Substitutions in a minibinder against MraZ

The site on MraZ, a transcriptional regulator from Neisseria gonorrhoeae, poses a problem of mixed chemistry. Nonpolar side chains from helices, strands and loops lie among amides and charges of both signs, so a binder has to cover the greasy surface without stripping polar groups of water and leaving them unpaired. Every structure and every effect on binding described here is computed, not measured.

Target sequence: MFGGAHELSIDSKGRLAVPAKFRDILSRLYTPAVVATLESKHKLLMYPVAEWEKVAAQLLNLKVADNPVLRRFQNLLLHNAEILEWDSAGRVLVPAGLRKRVDFDREVVLVGRANRLELWGREQWEAEMVQALDDDPDELAFQLSQTDLQL

Starting binder, 94 residues: SRRAVAEAAQSVLSEAQRQMQAAVQAGEDAEEQISNIKQSSKLKFKIRLHELRRRGLIDFAEADAAQEVADEQLDELAEENVEVARELLRERSQ

Structure prediction before any mutation:
Amino acid sequence: MFGGAHELSIDSKGRLAVPAKFRDILSRLYTPAVVATLESKHKLLMYPVAEWEKVAAQLLNLKVADNPVLRRFQNLLLHNAEILEWDSAGRVLVPAGLRKRVDFDREVVLVGRANRLELWGREQWEAEMVQALDDDPDELAFQLSQTDLQL
Amino acid sequence: SRRAVAEAAQSVLSEAQRQMQAAVQAGEDAEEQISNIKQSSKLKFKIRLHELRRRGLIDFAEADAAQEVADEQLDELAEENVEVARELLRERSQ
């Protein structure tokens, strides 16, 4: 499964060096490619091909007809999805159509999230980490009490 | 090979038509769902072509040409289903 955060840069041609750790997982357990799509202005999602096919099937089977927010999210993911392959140096070209839609440019963090990767702008990723570290411990304890998780 | 490409294209197109017909029969938001199915199907075929290219059965030029043909076929299929959806909505509003 994918884990960890890697600070990286997108070069002037839009290429990103995918860490060898992640490329090894993809090549051994999946296909040596990812499907990238837009999730928000702050991050792109990158799925192994097999995981994307599961997500796409679920998105196409949503039956909530009266939820325009979910329909816009469905459209966003499906209409922006592109398959990316890395070159011999381990770099993928992040498509210009995706790069135009996000609030980040060169400085990024590639984050492993179990079944997918996430590409964040570095500033937004740092802001998320600051917020998580500043969260009220009592509120966190309450929210954890609502789950089955035991730490 | 041409056979593998033709089989992949037929599989994707047949499934896309089935999904689009279901969206038409469901009625609500049919045009938007047809568009989603079209885009998902184009990527699905691209993924199948990527697999064939990795196996050495086709090259980049063959994959690009096949994708272009399939994209046109999916566009046409979507347009046909949109027309049916619009006709059904017009009949319901009478």

The binder lays its second helix across the site. The preceding loop and first turns meet the target's Arg71, Gln74 and Asn75, the middle covers its Trp52 and Ile83, and the far end reaches its Pro32 and Glu85. Each design is made from, and compared with, the best so far, which we call the template.

1. In silico, Q33T should leave affinity for the target about where it is. The binder's Gln33 hydrogen-bonds to target Gln74, whereas the shorter threonine finds no lasting partner. That bond appears dispensable, although small shifts elsewhere may offset its loss.

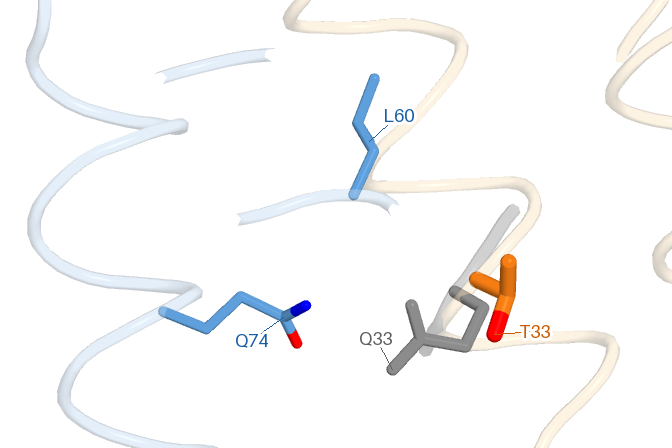
Q33T, with the old side chain in gray, the new one in orange, and target Leu60 and Gln74 in blue. Each close-up shows one of several predicted models, with close polar atoms joined by dashes; a bond that most other predictions lack is treated as absent in the text.

2. In predicted binding, the design combining N36F, S40Y, L43I and R48K underperforms the template by a wide margin. Phe36 still touches the target but forfeits Asn36's hydrogen bonds to its Gln74, Asn75 and His79. Ile43 keeps target Trp52 and picks up Leu78 while losing Ala81, Glu82 and Ile83. Tyr40 covers more surface than serine, and Lys48 drops the salt bridge to target Glu53. The losses at 36 and 43 are plausible causes, but neither is isolated.

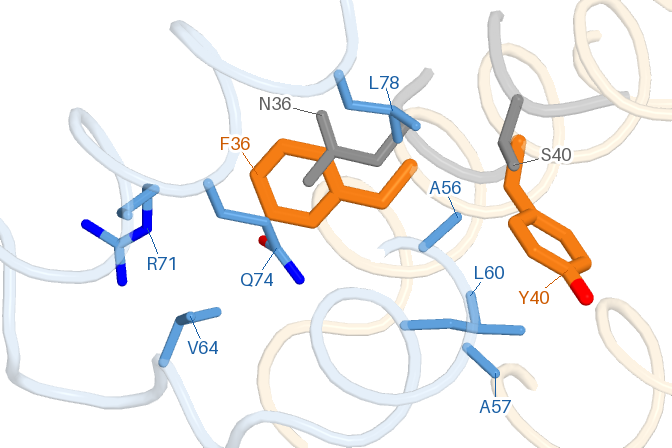
N36F and S40Y among target residues including Leu60, Arg71, Gln74 and Leu78.

3. Given I37V, Q39L, K46F and R48K, the design is expected to fall far short of the template in binding. In the template, Gln39 rests against target His79, Lys46 against target Ile83, and Arg48 pairs with target Glu53. The new design cannot be placed reliably on MraZ, so there are no contacts to tell us which substitution is responsible.

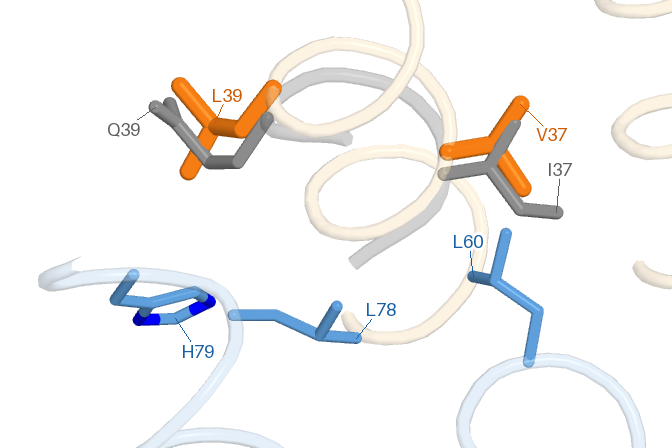
Q39L and I37V with target Leu60, Leu78 and His79.

4. For the modelled complex, D29W, E32L, Q33Y and N36Y together are a roughly affinity-neutral change. The binder, however, sits differently. Its salt bridges to target Arg71 are gone, and Trp29 takes over the target's Gln74, Asn75 and Leu78, where Asn36 used to lie. Tyr36 moves to target Trp52 and Ile83 and hydrogen-bonds to Glu53. This is an alternative arrangement that says little about each substitution in the original one, and it is not carried forward.

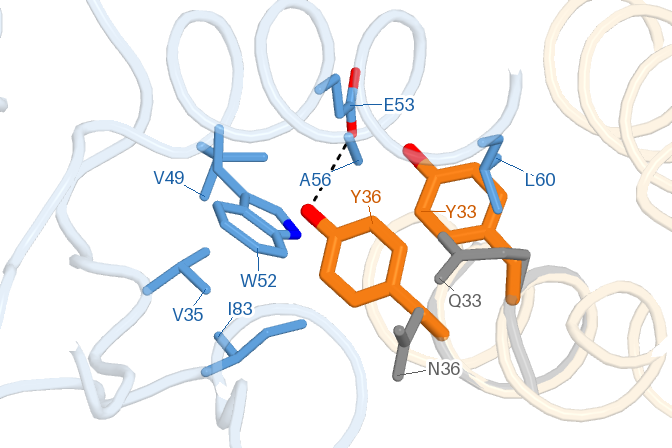
N36Y and Q33Y near target Trp52, Glu53, Leu60 and Ile83, with the old binder laid onto the new pose.

5. I37V alone should make little difference to computed affinity. Isoleucine and valine both merely graze target Leu60, so the missing carbon probably buries very little. The substitution by itself therefore does not account for design 3.

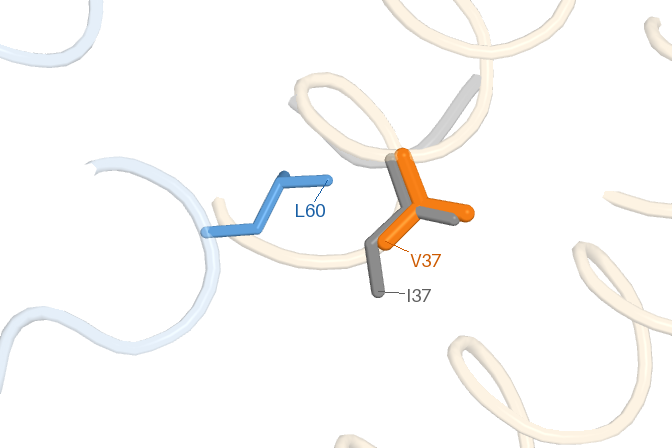
I37V beside target Leu60.

6. The E28F design probably underperforms the template in predicted binding. Phenylalanine keeps the binder loop's contact with target Ala65 and removes a negative charge from beside target Asp66, which looks helpful on paper. The binder's Leu43 loses touch with target Glu82, but the contacts offer no clear explanation.

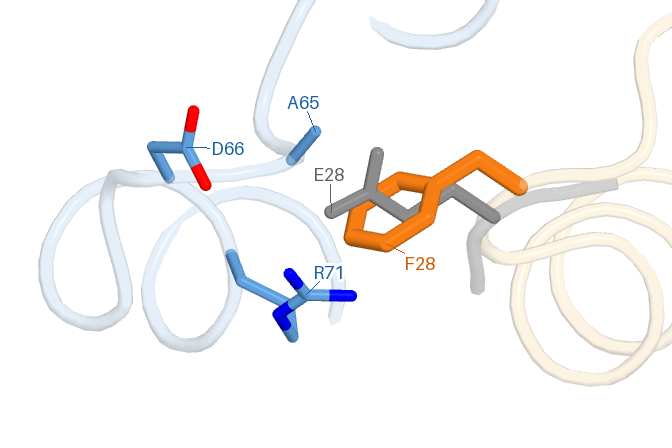
E28F with target Ala65, Asp66 and Arg71.

7. With R48H, the design is expected to bind about as well as the template. Histidine, shorter and mostly uncharged, gives up the salt bridge to target Glu53. Elsewhere the binder's Glu28 pairs with target Lys63, while its Glu32 loses the ion pair with target Arg71. Such pairs compete with water, which may be why exchanging them matters so little.

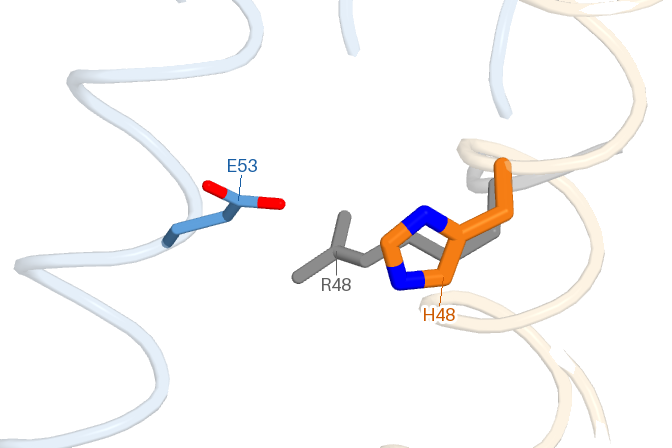
R48H beside target Glu53.

8. D29E, I47M, R48K and H50N add up to a near-neutral change in modelled affinity. Met47 extends beyond target Val49 to Trp52 and Ile83. Against that, Asn50 loses histidine's contact with target Ile83 and its hydrogen bond to Glu85, and the salt bridges from binder positions 29 and 48 disappear. Gains and losses may cancel, or all may be small.

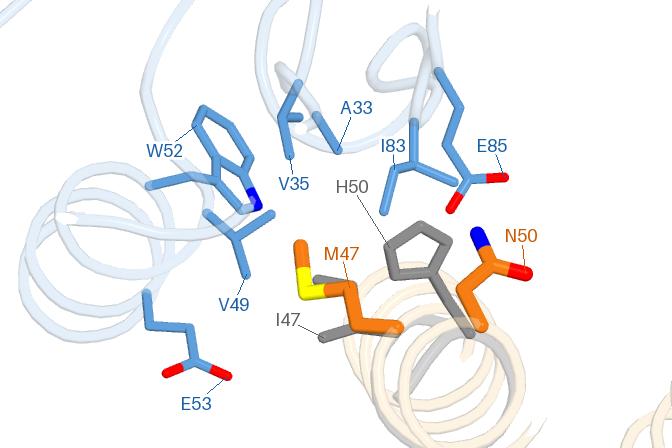
I47M and H50N among target residues including Val49, Trp52, Ile83 and Glu85.

9. By computation, R53Y should not appreciably alter affinity. The binder's Arg53 forms a salt bridge with target Glu85, and tyrosine makes no persistent contact in its place. With minor rearrangements elsewhere, this ion pair also seems expendable.

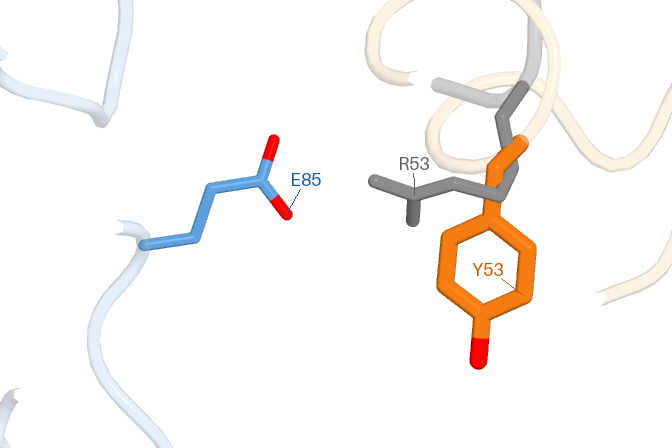
R53Y beside target Glu85.

10. The L89E design's predicted binding parallels the template's. Position 89 is on the binder's third helix, where neither side chain engages MraZ, so little effect is unsurprising. The starting sequence remains the template.

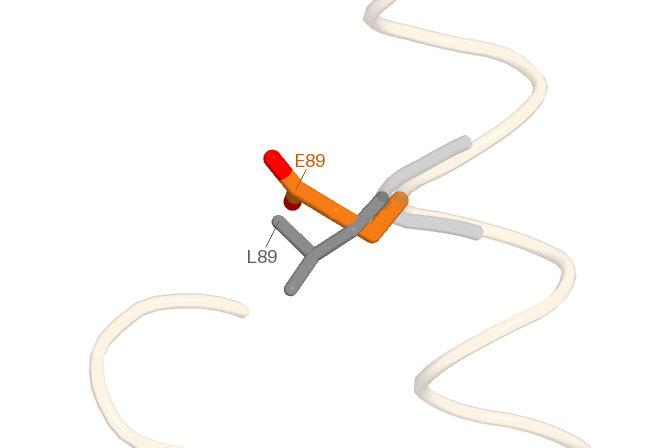
L89E, with no target residue near enough to draw.

11. Given D29V, the design is expected to surpass the template in binding. Valine in the binder's loop still leans on target Arg71, but aspartate's salt bridge is lost, as is the hydrogen bond from binder Glu32 to target Asn75. No new contact explains the gain. Possibly the carboxylate costs more to dehydrate than its pairing repays. D29V is carried forward.

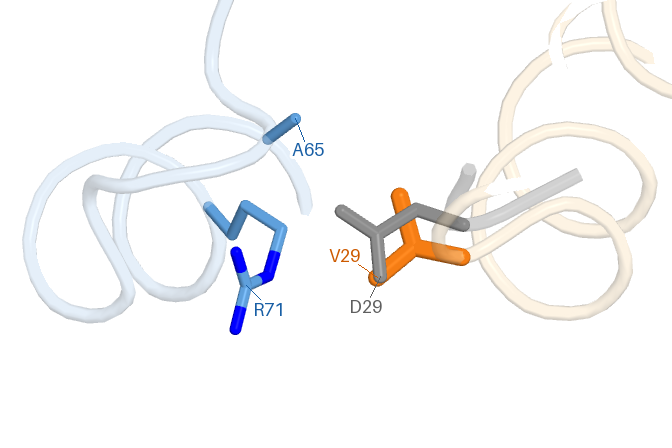
D29V with target Ala65 and Arg71.

12. In the computed complex, V29Q is essentially affinity-neutral. Glutamine also lies against target Arg71, and the binder's Glu32 regains its hydrogen bond to target Asn75. Since a polar amide does about as well as valine, the preceding gain more likely comes from removing aspartate than from adding a hydrophobic group. Val29 stays.

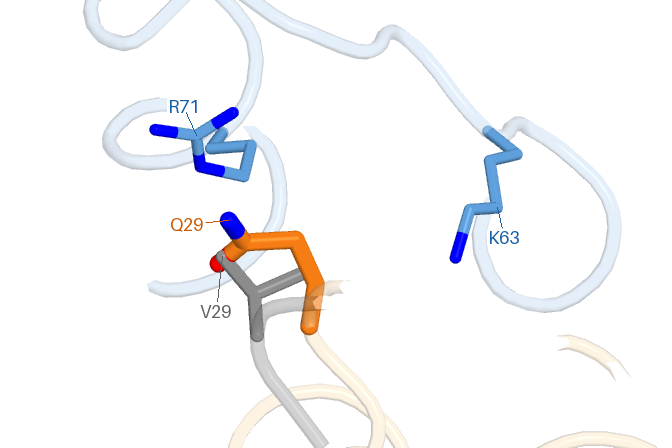
V29Q with target Lys63 and Arg71.

13. In silico, H50F should raise affinity. Histidine, toward the far end of the binding helix, touches target Ile83 and Glu85. Phenylalanine keeps those neighbours and also reaches Pro32 and Ala33 in a target loop. The larger, nonpolar ring plausibly suits this mostly hydrocarbon surface between loop and strand. H50F joins the template.

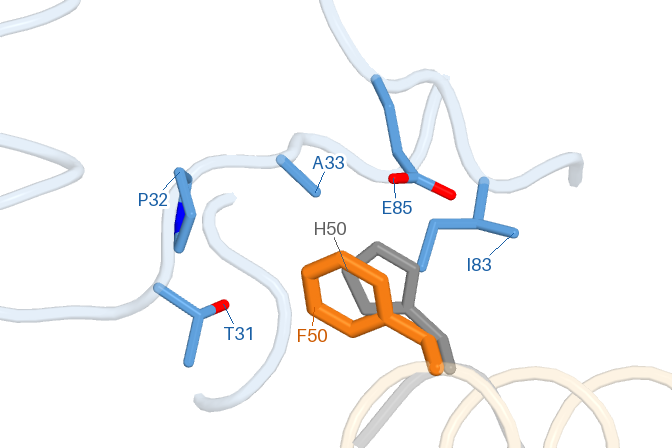
H50F with target Thr31, Pro32, Ala33, Ile83 and Glu85.

14. The design with Q19L, I37V, Q39A and R54Q slightly outperforms the template in predicted binding. Leu19, on the first helix, and Val37 only brush target Leu60, as their predecessors do. Ala39 retains contact with target His79, and Gln54 draws back from target Pro32. Alanine may steady the helix, but the contacts do not explain the gain, and no single substitution can be credited. All four are carried forward.

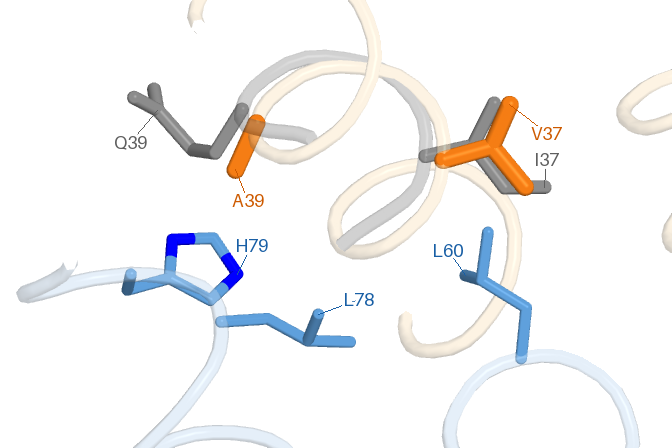
Q39A and I37V with target Leu60, Leu78 and His79.

15. With E32Q, the design is expected to roughly equal the template in binding. The amide keeps glutamate's hydrogen bond to target Asn75 but lets go of Arg71, and the binder's Gln33 and Asn36 lose some hydrogen bonding nearby. A charge at 32 seems unnecessary, though removing it brings no evident benefit.

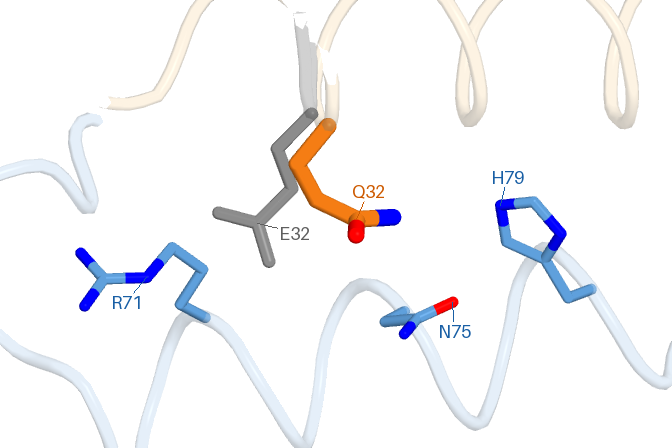
E32Q with target Arg71, Asn75 and His79.

16. K46V is modelled as an approximately affinity-neutral change. Lysine lies along target Ile83, which the shorter valine scarcely reaches. The binder's Leu43 and Phe50 also cover that residue, perhaps making the lysine's contribution redundant.

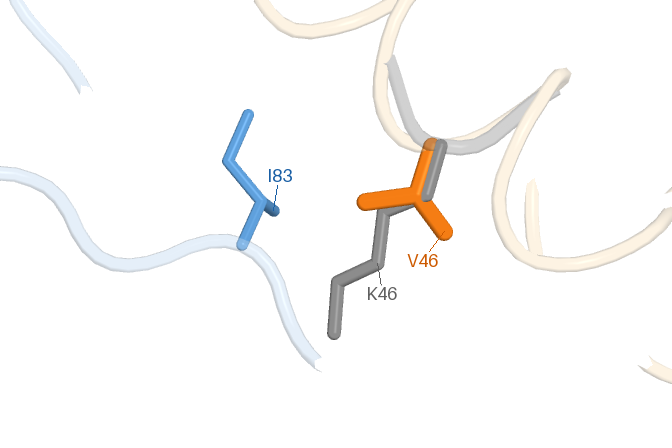
K46V beside target Ile83.

17. K44L should leave computed affinity much the same. Leucine settles against target Glu53, which lysine only skims, while the binder's Glu51 now lies near that same acid. Neither a hydrocarbon nor another negative charge is a natural partner for a carboxylate, so the closer fit may earn little.

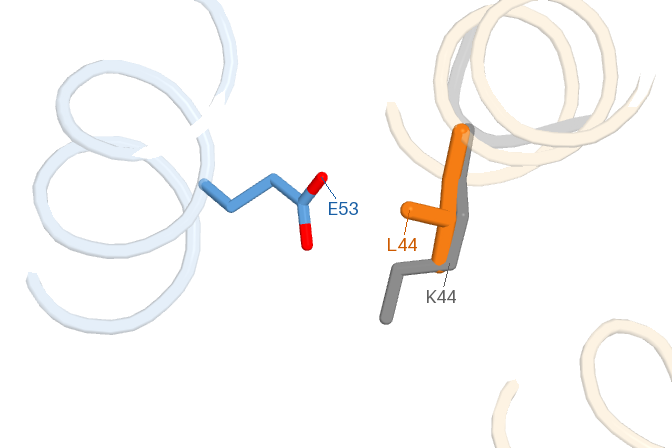
K44L beside target Glu53.

18. The S35L design's predicted binding is on a par with the template's. Leucine, like serine, makes only glancing contact with target His79. The position seems too peripheral for extra bulk to be usefully buried.

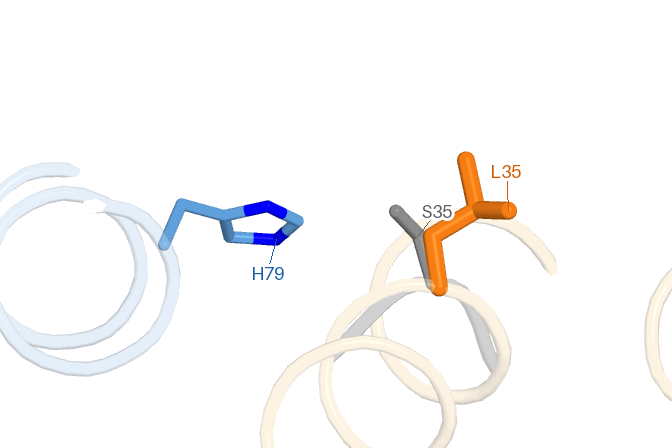
S35L beside target His79.

19. Given S40K, the design is expected to bind much as the template does. Lysine keeps serine's contact with target Leu60 and adds Ala56, presumably through its methylenes, while the binder's Asn36 fits less closely against target Gln74. There appears to be room for a longer side chain, but this one offers no net gain and is not kept.

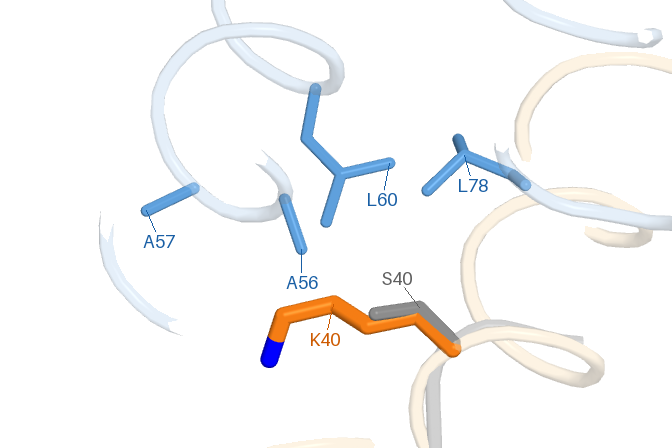
S40K with target Ala56, Ala57, Leu60 and Leu78.

The best overall is design 14, which carries Q19L, D29V, I37V, Q39A, H50F and R54Q and is predicted to bind far better than the start.

Final sequence: SRRAVAEAAQSVLSEAQRLMQAAVQAGEVAEEQISNVKASSKLKFKIRLFELRQRGLIDFAEADAAQEVADEQLDELAEENVEVARELLRERSQ

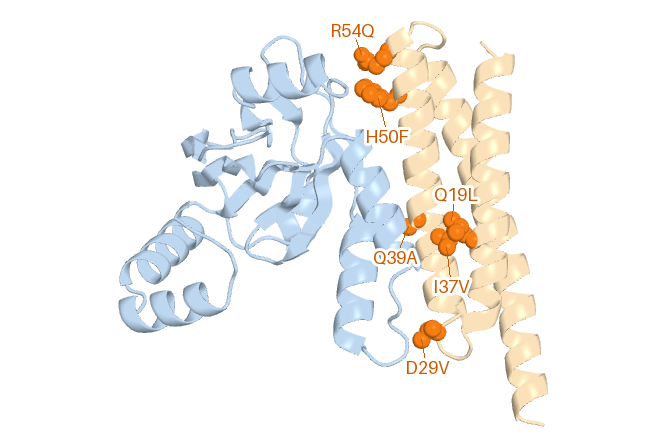
The whole final complex, with the target in pale blue, the binder in pale orange, and side chains that differ from the start as orange spheres.

For this site, the predictions favor a helix that is polar near its beginning and nonpolar along its middle and far end. The clearest preferences are at binder position 50, where phenylalanine spans the target's Pro32, Ala33, Ile83 and Glu85, and at position 29, where uncharged valine or glutamine suits target Arg71 better than aspartate does. Between them, the binder's Asn36 hydrogen-bonds to target Gln74, Asn75 and His79, its Leu43 sits against target Trp52 and Ile83, and its Ile47 covers target Val49. Keeping the amide at 36 and leucine at 43 looks prudent, though the evidence comes only from combined substitutions.

The predictions give little weight to individual salt bridges from binder positions 32, 48 and 53, and do not reward leucine at 35 or 44 or lysine at 40. They probably disfavor phenylalanine at 28, and they weigh heavily against the combinations that put aromatics at 36 and 40 with isoleucine at 43, or leucine at 39 with phenylalanine at 46.